Student: Which surface of the target does this nanobody cover? The target is a DUF1858 domain-containing protein from Bacillota, possibly just one domain of it, and these are the sequences.

Target: MARTITKDMLIPEILEMDPYIANMLMAQGMHCISCYAAAGESLAEAMFVHGYSADDIDVMVNELNDYLKQKEEYEAENDAEARKAAGVEPADASSENV

Starting nanobody: QVQLQESGGGLVQAGGSLRLSCAASGHTFGIQVMGWFRQAPGKEREFVGAILWFEDKISYADSVKDRFTISRDNAKNTVYLEMNNLKPEDTAVYYCAASRRILRDMSRPEEFDYWGQGTQVTVSS

Folding the sequences together gives this model.
């Protein structure tokens, strides 16, 4: 799934994609995420207000997209495990090393 | 670029309790897992427990699951290890570890990118 964040996306759009991103931003000092969401600011605008450089914004965007990619893969594995438990049983559950 | 600082270690009598803290600083917003490992002299580093950040999933080693509790500070990249009913065999250097990867198996030390310097816990009989 190719859901990606850009620096020009609005904070409310980003939080609709993944509410946990608010926690990631607050841990880095953006502690009034609801204020930026209410004002309709973009990620870049909110970060500039906090004194972040253009380079810092690019790093943040990359980290957020890496998180989304990893979470997608993790959830896909959860779905595969759920289908296995509810559906046709694979013949061999004993062969894989940990 | 990420620094982990453990605190709270020390000397305690068997049956006693200690609370360890680990605070992450630096470039921390990519951290997805934080946890604890320990190493006694002459032994390999052993998993104690870890927490997956985004869903608060916690895993413990079987040897400690009834006595140790991991928690975190919601507003900070800080994890705690509350150790109760301590035994002499719990004597070790306790290391905080962190990963930028969402891990399904958090017990493997090779999956952790960042390590603290360790804090000594000594349990006397």
């Amino acid at each position: 799934m190719a859901r990606t964040i850009t620096k020009d996306m609005l904070i409310p759009e980003i939080l609709e994609m993944d509410p946990y991103i608010a926690n990631m931003l607050m841990a880095q000092g953006m502690h009034c995420i609801s204020c930026y969401a209410a004002a309709g600011e973009s990620l870049a605008e909110a970060m500039f207000v906090h004194g972040y450089s253009a380079d810092d914004i690019d790093v943040m965007v990359n980290e957020l997209n890496d998180y989304l990619k990893q979470k997608e893969e993790y959830e896909a594995e959860n779905d595969a495990e759920a289908r296995k438990a509810a559906g046709v049983e694979p013949a061999d559950a004993s062969s894989e090393n940990v | 670029q990420v620094q982990l600082q453990e605190s709270g270690g020390g000397l305690v009598q068997a049956g006693g309790s200690l609370r360890l803290s680990c605070a992450a600083s630096g470039h921390t917003f990519g951290i997805q897992v934080m946890g604890w490992f320990r190493q006694a002299p002459g032994k390999e580093r052993e998993f104690v427990g870890a927490i997956l950040w985004f869903e608060d999933k916690i895993s413990y080693a079987d040897s400690v699951k009834d006595r140790f509790t991991i928690s975190r500070d919601n507003a900070k990249n800080t994890v705690y290890l509350e150790m109760n009913n301590l035994k002499p065999e719990d004597t070790a250097v306790y290391y905080c570890a962190a990963s930028r990867r969402i891990l399904r198996d958090m017990s493997r030390p090779e999956e952790f990118d960042y390590w603290g310097q360790g804090t000594q816990v000594t349990v006397s009989s």

Tutor: It covers a helical surface, running from Y20 and Q28 across M60, E63 and Y67 to Y74, E77 and N78. The binder's CDR1 lies toward the Q28 end, while CDR2 and CDR3 gather around Y74. Residues are numbered sequentially along each chain, without an antibody numbering scheme. Every structure and every effect on binding here is computed, with nothing measured.

Student: What does G26V do in the binder's CDR1?

Tutor: The prediction is essentially unchanged. Neither glycine nor valine makes a lasting contact with the target, so the added hydrophobic group has no evident partner. The starting design remains the running best.

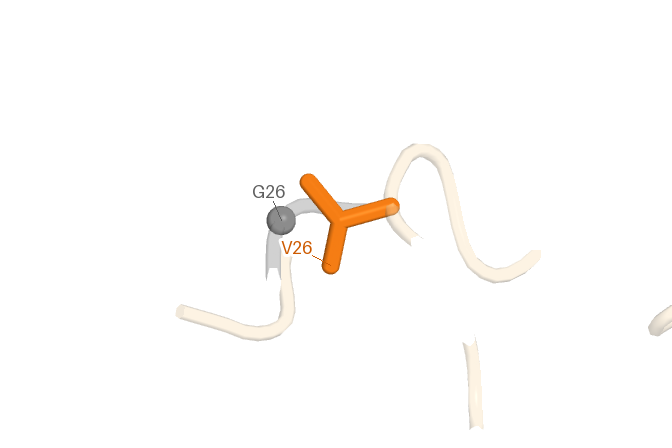
G26V has no target residue near enough to draw; close-ups show the old side chain in gray, the new in orange and any target residues in blue. The close-ups each come from a single predicted structure, whose polar contacts are dashed; only those that persist from model to model count as bonds in the text.

Student: And a larger side chain there, G26Y?

Tutor: That comes out level too. Tyrosine reaches farther and can hydrogen bond, yet it also finds no steady hold on the target. G26 stays.

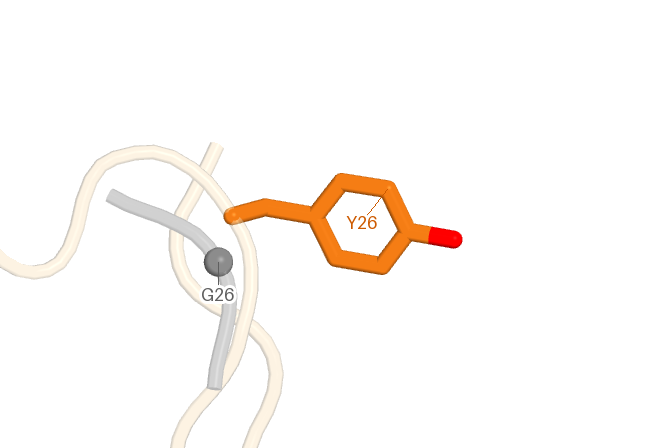
G26Y, with no target residue close enough to appear.

Student: What about R100H together with R104V, in CDR3?

Tutor: This candidate comes out behind in the prediction. In the running best, R100 forms a salt bridge with the target's E63, and its backbone hydrogen bonds to Q70. R104 lies against the target's Y74 and E77, forms a salt bridge with E77, and hydrogen bonds to N78 and the backbone of Y74.

After the changes, the model cannot place the binder reliably. Losing long, positive side chains beside glutamates is a plausible cause, but the blame can't be divided between them. Both arginines stay.

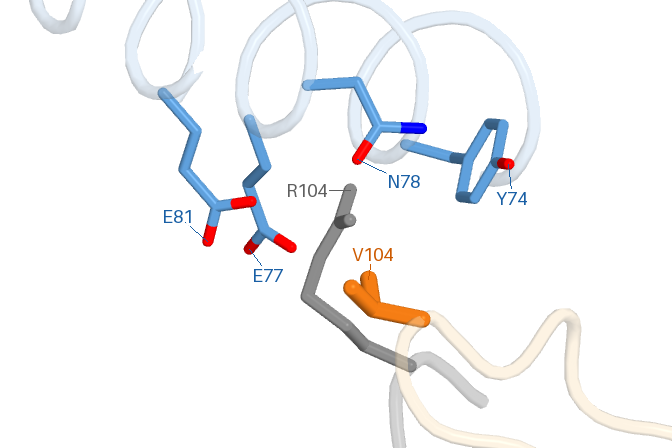
R104V beside the target's Y74, E77, N78 and E81.

Student: How does R108K fare, farther along CDR3?

Tutor: It is predicted to be tolerated, with no gain. Neither residue engages the target steadily. Elsewhere, the binder's N77 gains a hydrogen bond to the backbone of the target's A27, and the binder's I102 loses its packing against Y67. These shifts bring no net benefit, and the change is dropped.

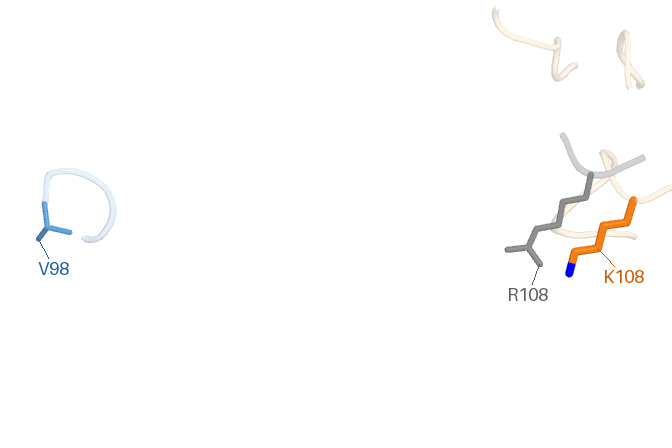
R108K shown with the target's V98.

Student: What happens with I102S, also in CDR3?

Tutor: The modelled interaction gets much weaker. I102 nestles among the target's Y67, Q70, K71 and Y74, and its backbone hydrogen bonds to Q70. With serine, no dependable binding arrangement emerges. Aromatic rings and the carbon stretches of glutamine and lysine suit a hydrophobic partner, and serine is probably too small and polar for that role. Isoleucine stays.

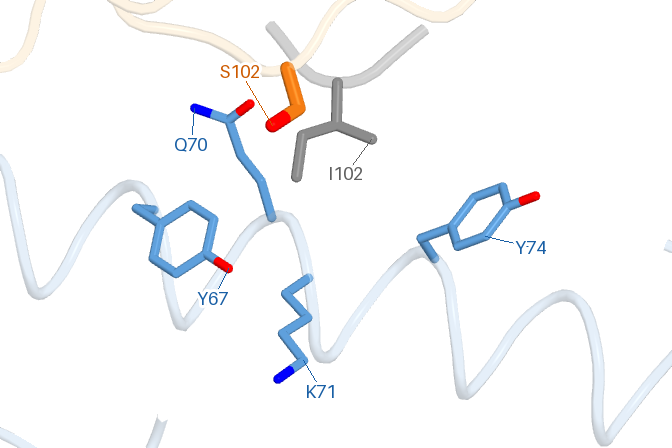
I102S among the target's Y67, Q70, K71 and Y74.

Student: Suppose the charge at binder position 108 is reversed, with R108E?

Tutor: By the model, binding is about as likely as before. Glutamate, like arginine, has no persistent target contact, which may be why the sign of the charge matters so little. The running best is unchanged.

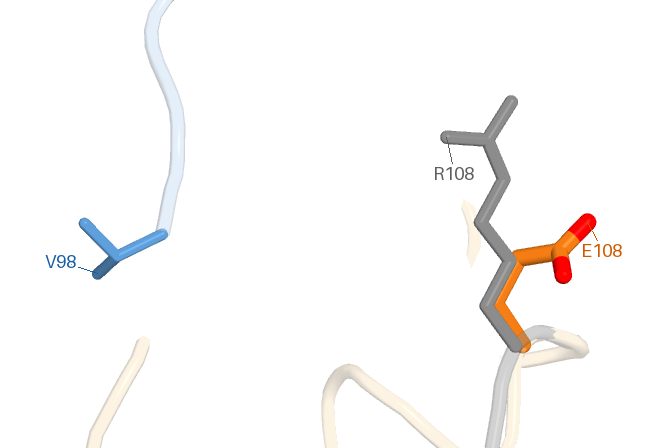
R108E shown with the target's V98.

Student: And I102K?

Tutor: It is predicted to be severely damaging. The packing of I102 against the target's Y67, Q70, K71 and Y74 gives way to a complex the model cannot settle on. Lysine has plenty of length, but it would bring a positive charge into a partly hydrophobic site next to K71. Taken with serine, this suggests the site needs a nonpolar side chain of some bulk. The change is discarded.

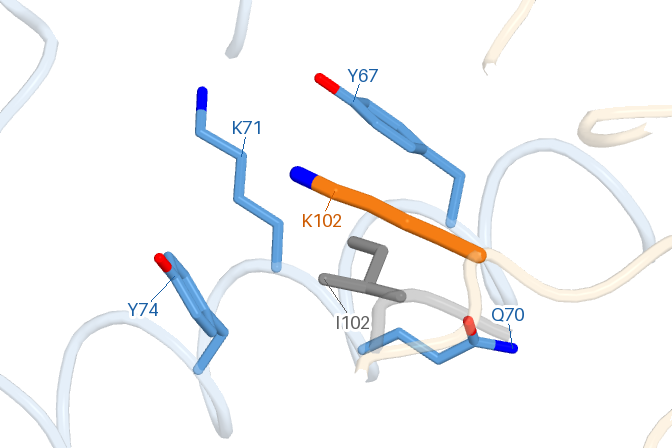
I102K among the target's Y67, Q70, K71 and Y74.

Student: What does R108Y do?

Tutor: It leaves the prediction about where it was. Tyrosine finds no steady partner, although the hydrogen bond from the binder's N77 to the backbone of the target's A27 appears again. Position 108 seems indifferent to positive, negative and aromatic side chains, and R108 stays.

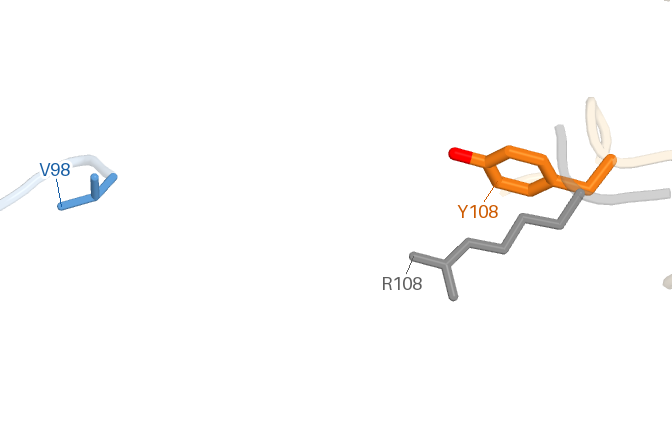
R108Y shown with the target's V98.

Student: How about R104D?

Tutor: This candidate is less likely to bind, by the model. Arginine reaches along the target's Y74 to pair with E77 and hydrogen bond to N78, whereas the aspartate version has no trustworthy placement. A short, negative side chain would lose that reach and could repel E77. It is not kept.

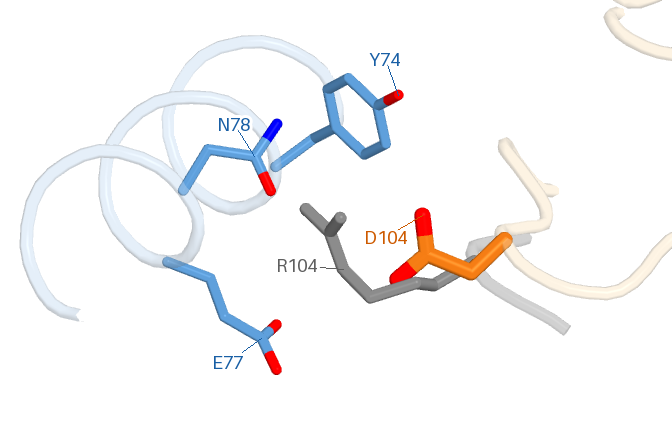
R104D beside the target's Y74, E77 and N78.

Student: Back in CDR1, what comes of Q32H?

Tutor: It comes out ahead in the prediction. Both glutamine and histidine rest against the target's Y67, and a flat imidazole ring may fit the tyrosine better than a flexible amide does. That is an inference, since the partner is the same and the contacts alone don't explain the gain. The binder's R104 even loses its hydrogen bond to the backbone of Y74. Q32H is carried forward in the new running best.

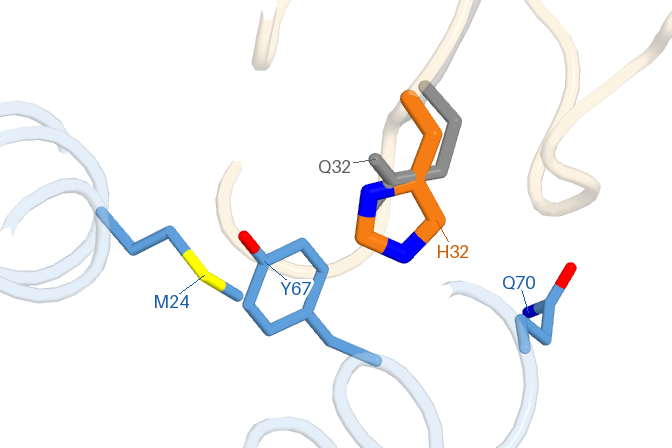
Q32H with the target's M24, Y67 and Q70.

Student: On that background, what does R104Y do?

Tutor: The modelled interaction gets weaker. Tyrosine only leans on the target's N78, giving up arginine's packing on Y74 and E77, its salt bridge with E77 and its hydrogen bond to N78. Bulk apparently cannot stand in for a flexible chain with a positive tip, so R104 stays.

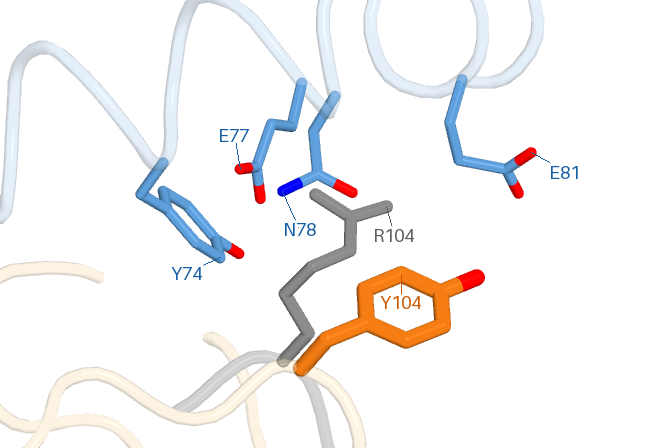
R104Y beside the target's Y74, E77, N78 and E81.

Student: And R104K?

Tutor: Lysine draws level with the running best in the prediction. It keeps the packing on the target's Y74 and E77 and the hydrogen bond to N78, while its salt bridge goes to E81 instead of E77. This acidic stretch seems to accept either long, positive side chain, which fits the setbacks with aspartate, tyrosine and the candidate containing valine. With nothing gained, arginine remains.

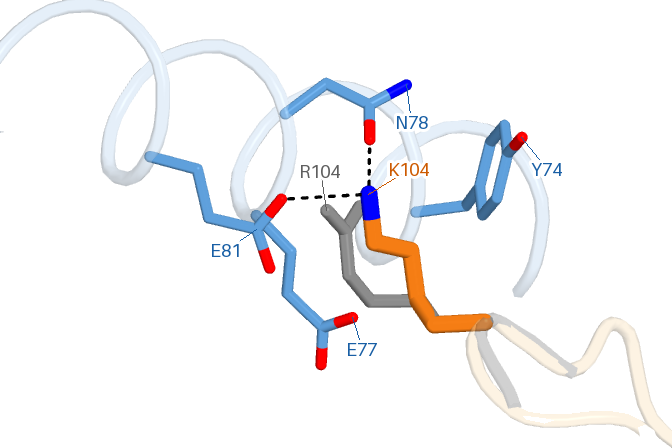
R104K beside the target's Y74, E77, N78 and E81.

Student: What does I102S do now that H32 is present?

Tutor: It again falls far behind in the prediction. Isoleucine packs among the target's Y67, Q70, K71 and Y74, and with serine the binder's position is once more uncertain. H32 also touches Y67, but it does not appear to make up for the loss. I102 is retained.

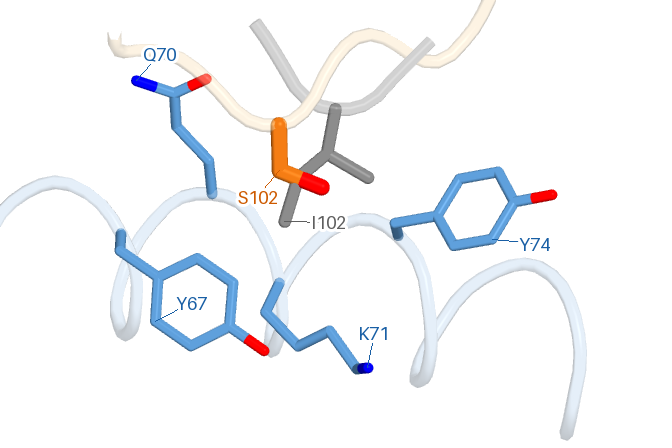
I102S with the target's Y67, Q70, K71 and Y74.

Student: What about F29L in CDR1?

Tutor: That change is predicted to be advantageous. Phenylalanine sits against the target's Q28, V59, M60 and E63. Leucine keeps Q28, M60 and E63 but trades V59 for M24. Methionines make a pliable hydrophobic surface, and the smaller, branched side chain may settle between them more comfortably in this design. F29L joins Q32H in the running best.

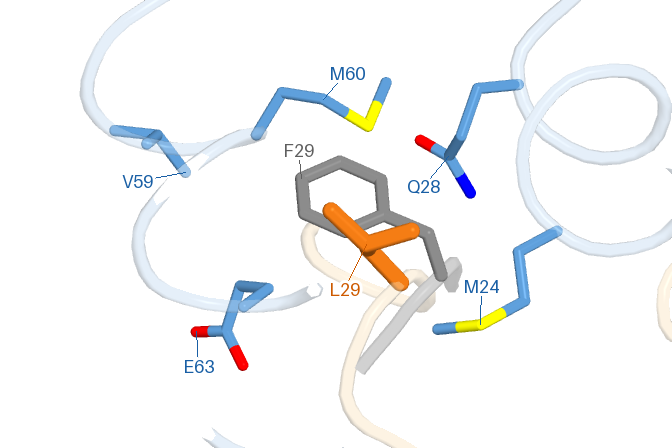
F29L with the target's M24, Q28, V59, M60 and E63.

Student: With L29 in place, how does R104K fare?

Tutor: The modelled interaction holds steady. As before, lysine preserves the contacts with the target's Y74, E77 and N78 and moves the salt bridge from E77 to E81. The two glutamates look like comparable partners, and R104 stays.

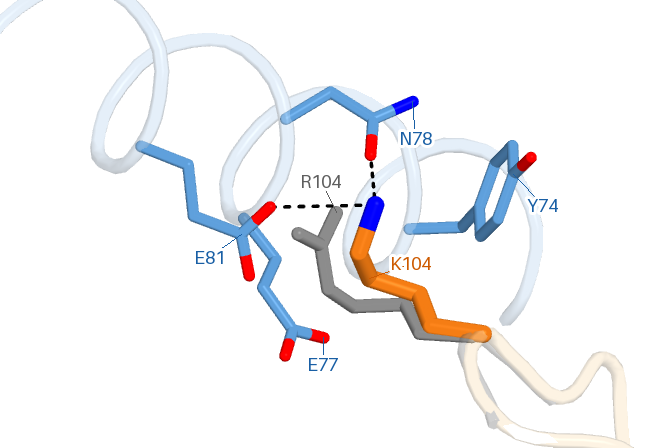
R104K with the target's Y74, E77, N78 and E81.

Student: And R104K combined with E111Y, both in CDR3?

Tutor: The pair is predicted to be tolerated but no better. K104 again bridges to the target's E81 in place of E77, keeping arginine's other contacts. Binder position 111 makes no lasting contact as either glutamate or tyrosine. This candidate is set aside.

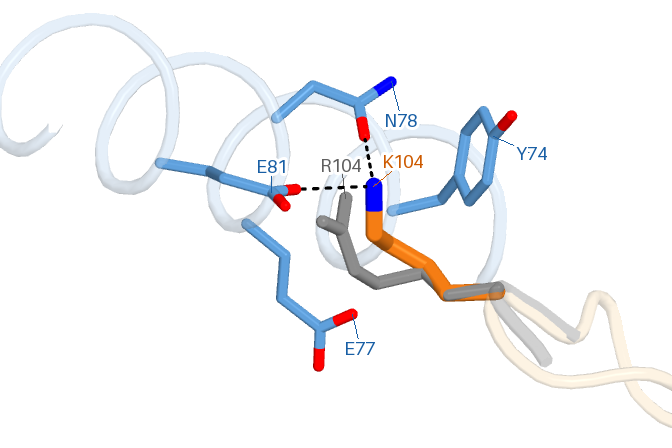
R104K, from the paired changes, with the target's Y74, E77, N78 and E81.

Student: What does E111Y do alone?

Tutor: It makes no appreciable difference to the prediction. Swapping a negative charge for an aromatic ring creates no steady target contact, so the running best still carries only Q32H and F29L.

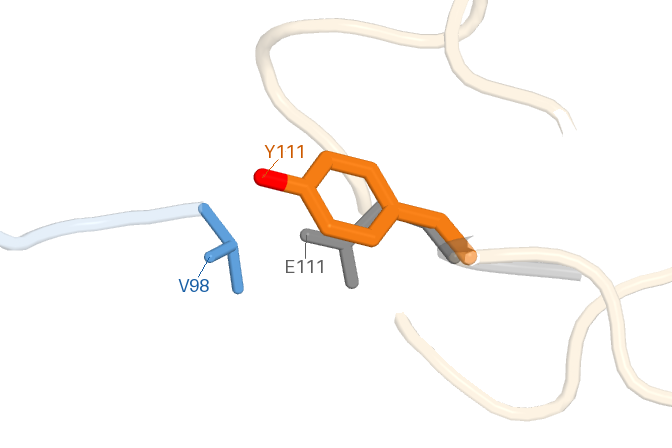
E111Y shown with the target's V98.

Student: What about W53L in CDR2, together with E111Y?

Tutor: This candidate is more likely to bind, by the model. Leucine only grazes the target's Y20, as tryptophan did, and Y111 still has no steady partner. The differences lie elsewhere. The backbones of the binder's G26, T28 and L29 gain hydrogen bonds to the target's Q28, while the binder's N74 loses one to the backbone of the target's N23.

Since E111Y alone was neutral, the gain points to W53L or to the combination; W53L is never tested separately. Removing the bulky ring may let the neighbouring CDR1 sit closer, though contacts at the changed positions don't establish that. Both changes enter the running best.

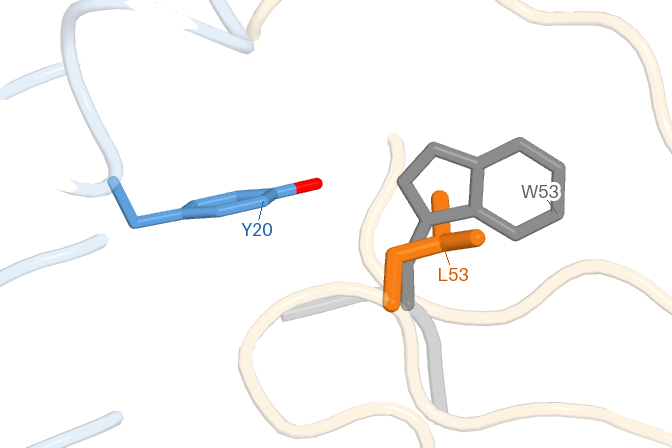
W53L near the target's Y20.

Student: How do L29Y in CDR1 and F54Y in CDR2 fare together?

Tutor: They come out about even with the running best in the prediction. L29 by now packs against the target's M24, L25, Q28, M60, E63 and L64. Tyrosine there picks up V59 but loses L25, L64 and the backbone hydrogen bond to Q28. Y54 keeps phenylalanine's contacts with the target's Y20, Y67, K71 and Y74, and also touches and hydrogen bonds to E75.

The binder's K57 gains a hydrogen bond to Y74, while its T28 loses the backbone bond to Q28, its E55 stops packing on Y74 and its R104 stops packing on E77. Gains and losses may cancel, but neither change is isolated, and neither is kept.

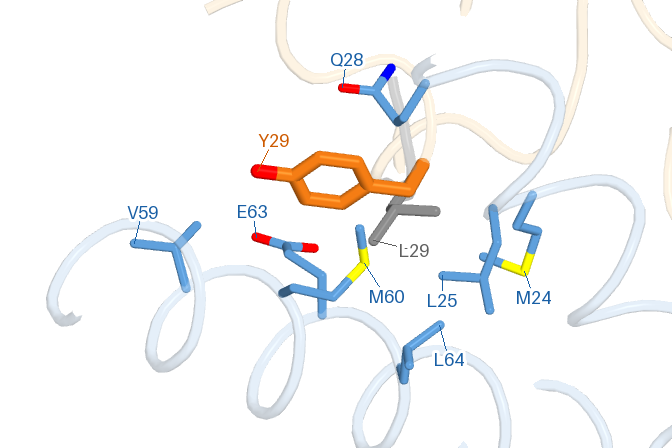
L29Y with the target's M24, L25, Q28, V59, M60, E63 and L64.

Student: Which design is best overall?

Tutor: The one carrying F29L, Q32H, W53L and E111Y, which comes out far ahead of the start and has a confidently predicted interface.

Final nanobody: QVQLQESGGGLVQAGGSLRLSCAASGHTLGIHVMGWFRQAPGKEREFVGAILLFEDKISYADSVKDRFTISRDNAKNTVYLEMNNLKPEDTAVYYCAASRRILRDMSRPEYFDYWGQGTQVTVSS

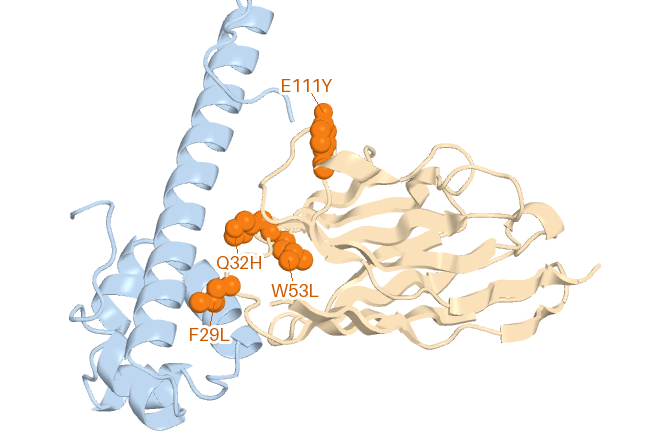
The whole final complex, with the target in pale blue, the binder in pale orange and side chains that differ from the start as orange spheres.

Student: So what does this target want from a binder?

Tutor: The predictions favor hydrophobic packing along its helices, with polar contacts at either end. The clearest preference is isoleucine at binder position 102, among the target's Y67, Q70, K71 and Y74. Leucine at 29 suits the patch around M24 and M60, histidine at 32 suits Y67, and the CDR1 backbone hydrogen bonds to Q28. Position 104 does best with arginine or lysine, facing the target's E77, N78 and E81.

The binder's F54 fits among the target's tyrosines and its R100 pairs with E63, though neither is changed alone. Leucine at 53 is favored in company with Y111, while side-chain changes at 26, 108 and 111 do little by themselves. Above all, the predictions favor avoiding a small polar or charged residue at 102, and an acidic or aromatic one in place of the long, positive side chain at 104.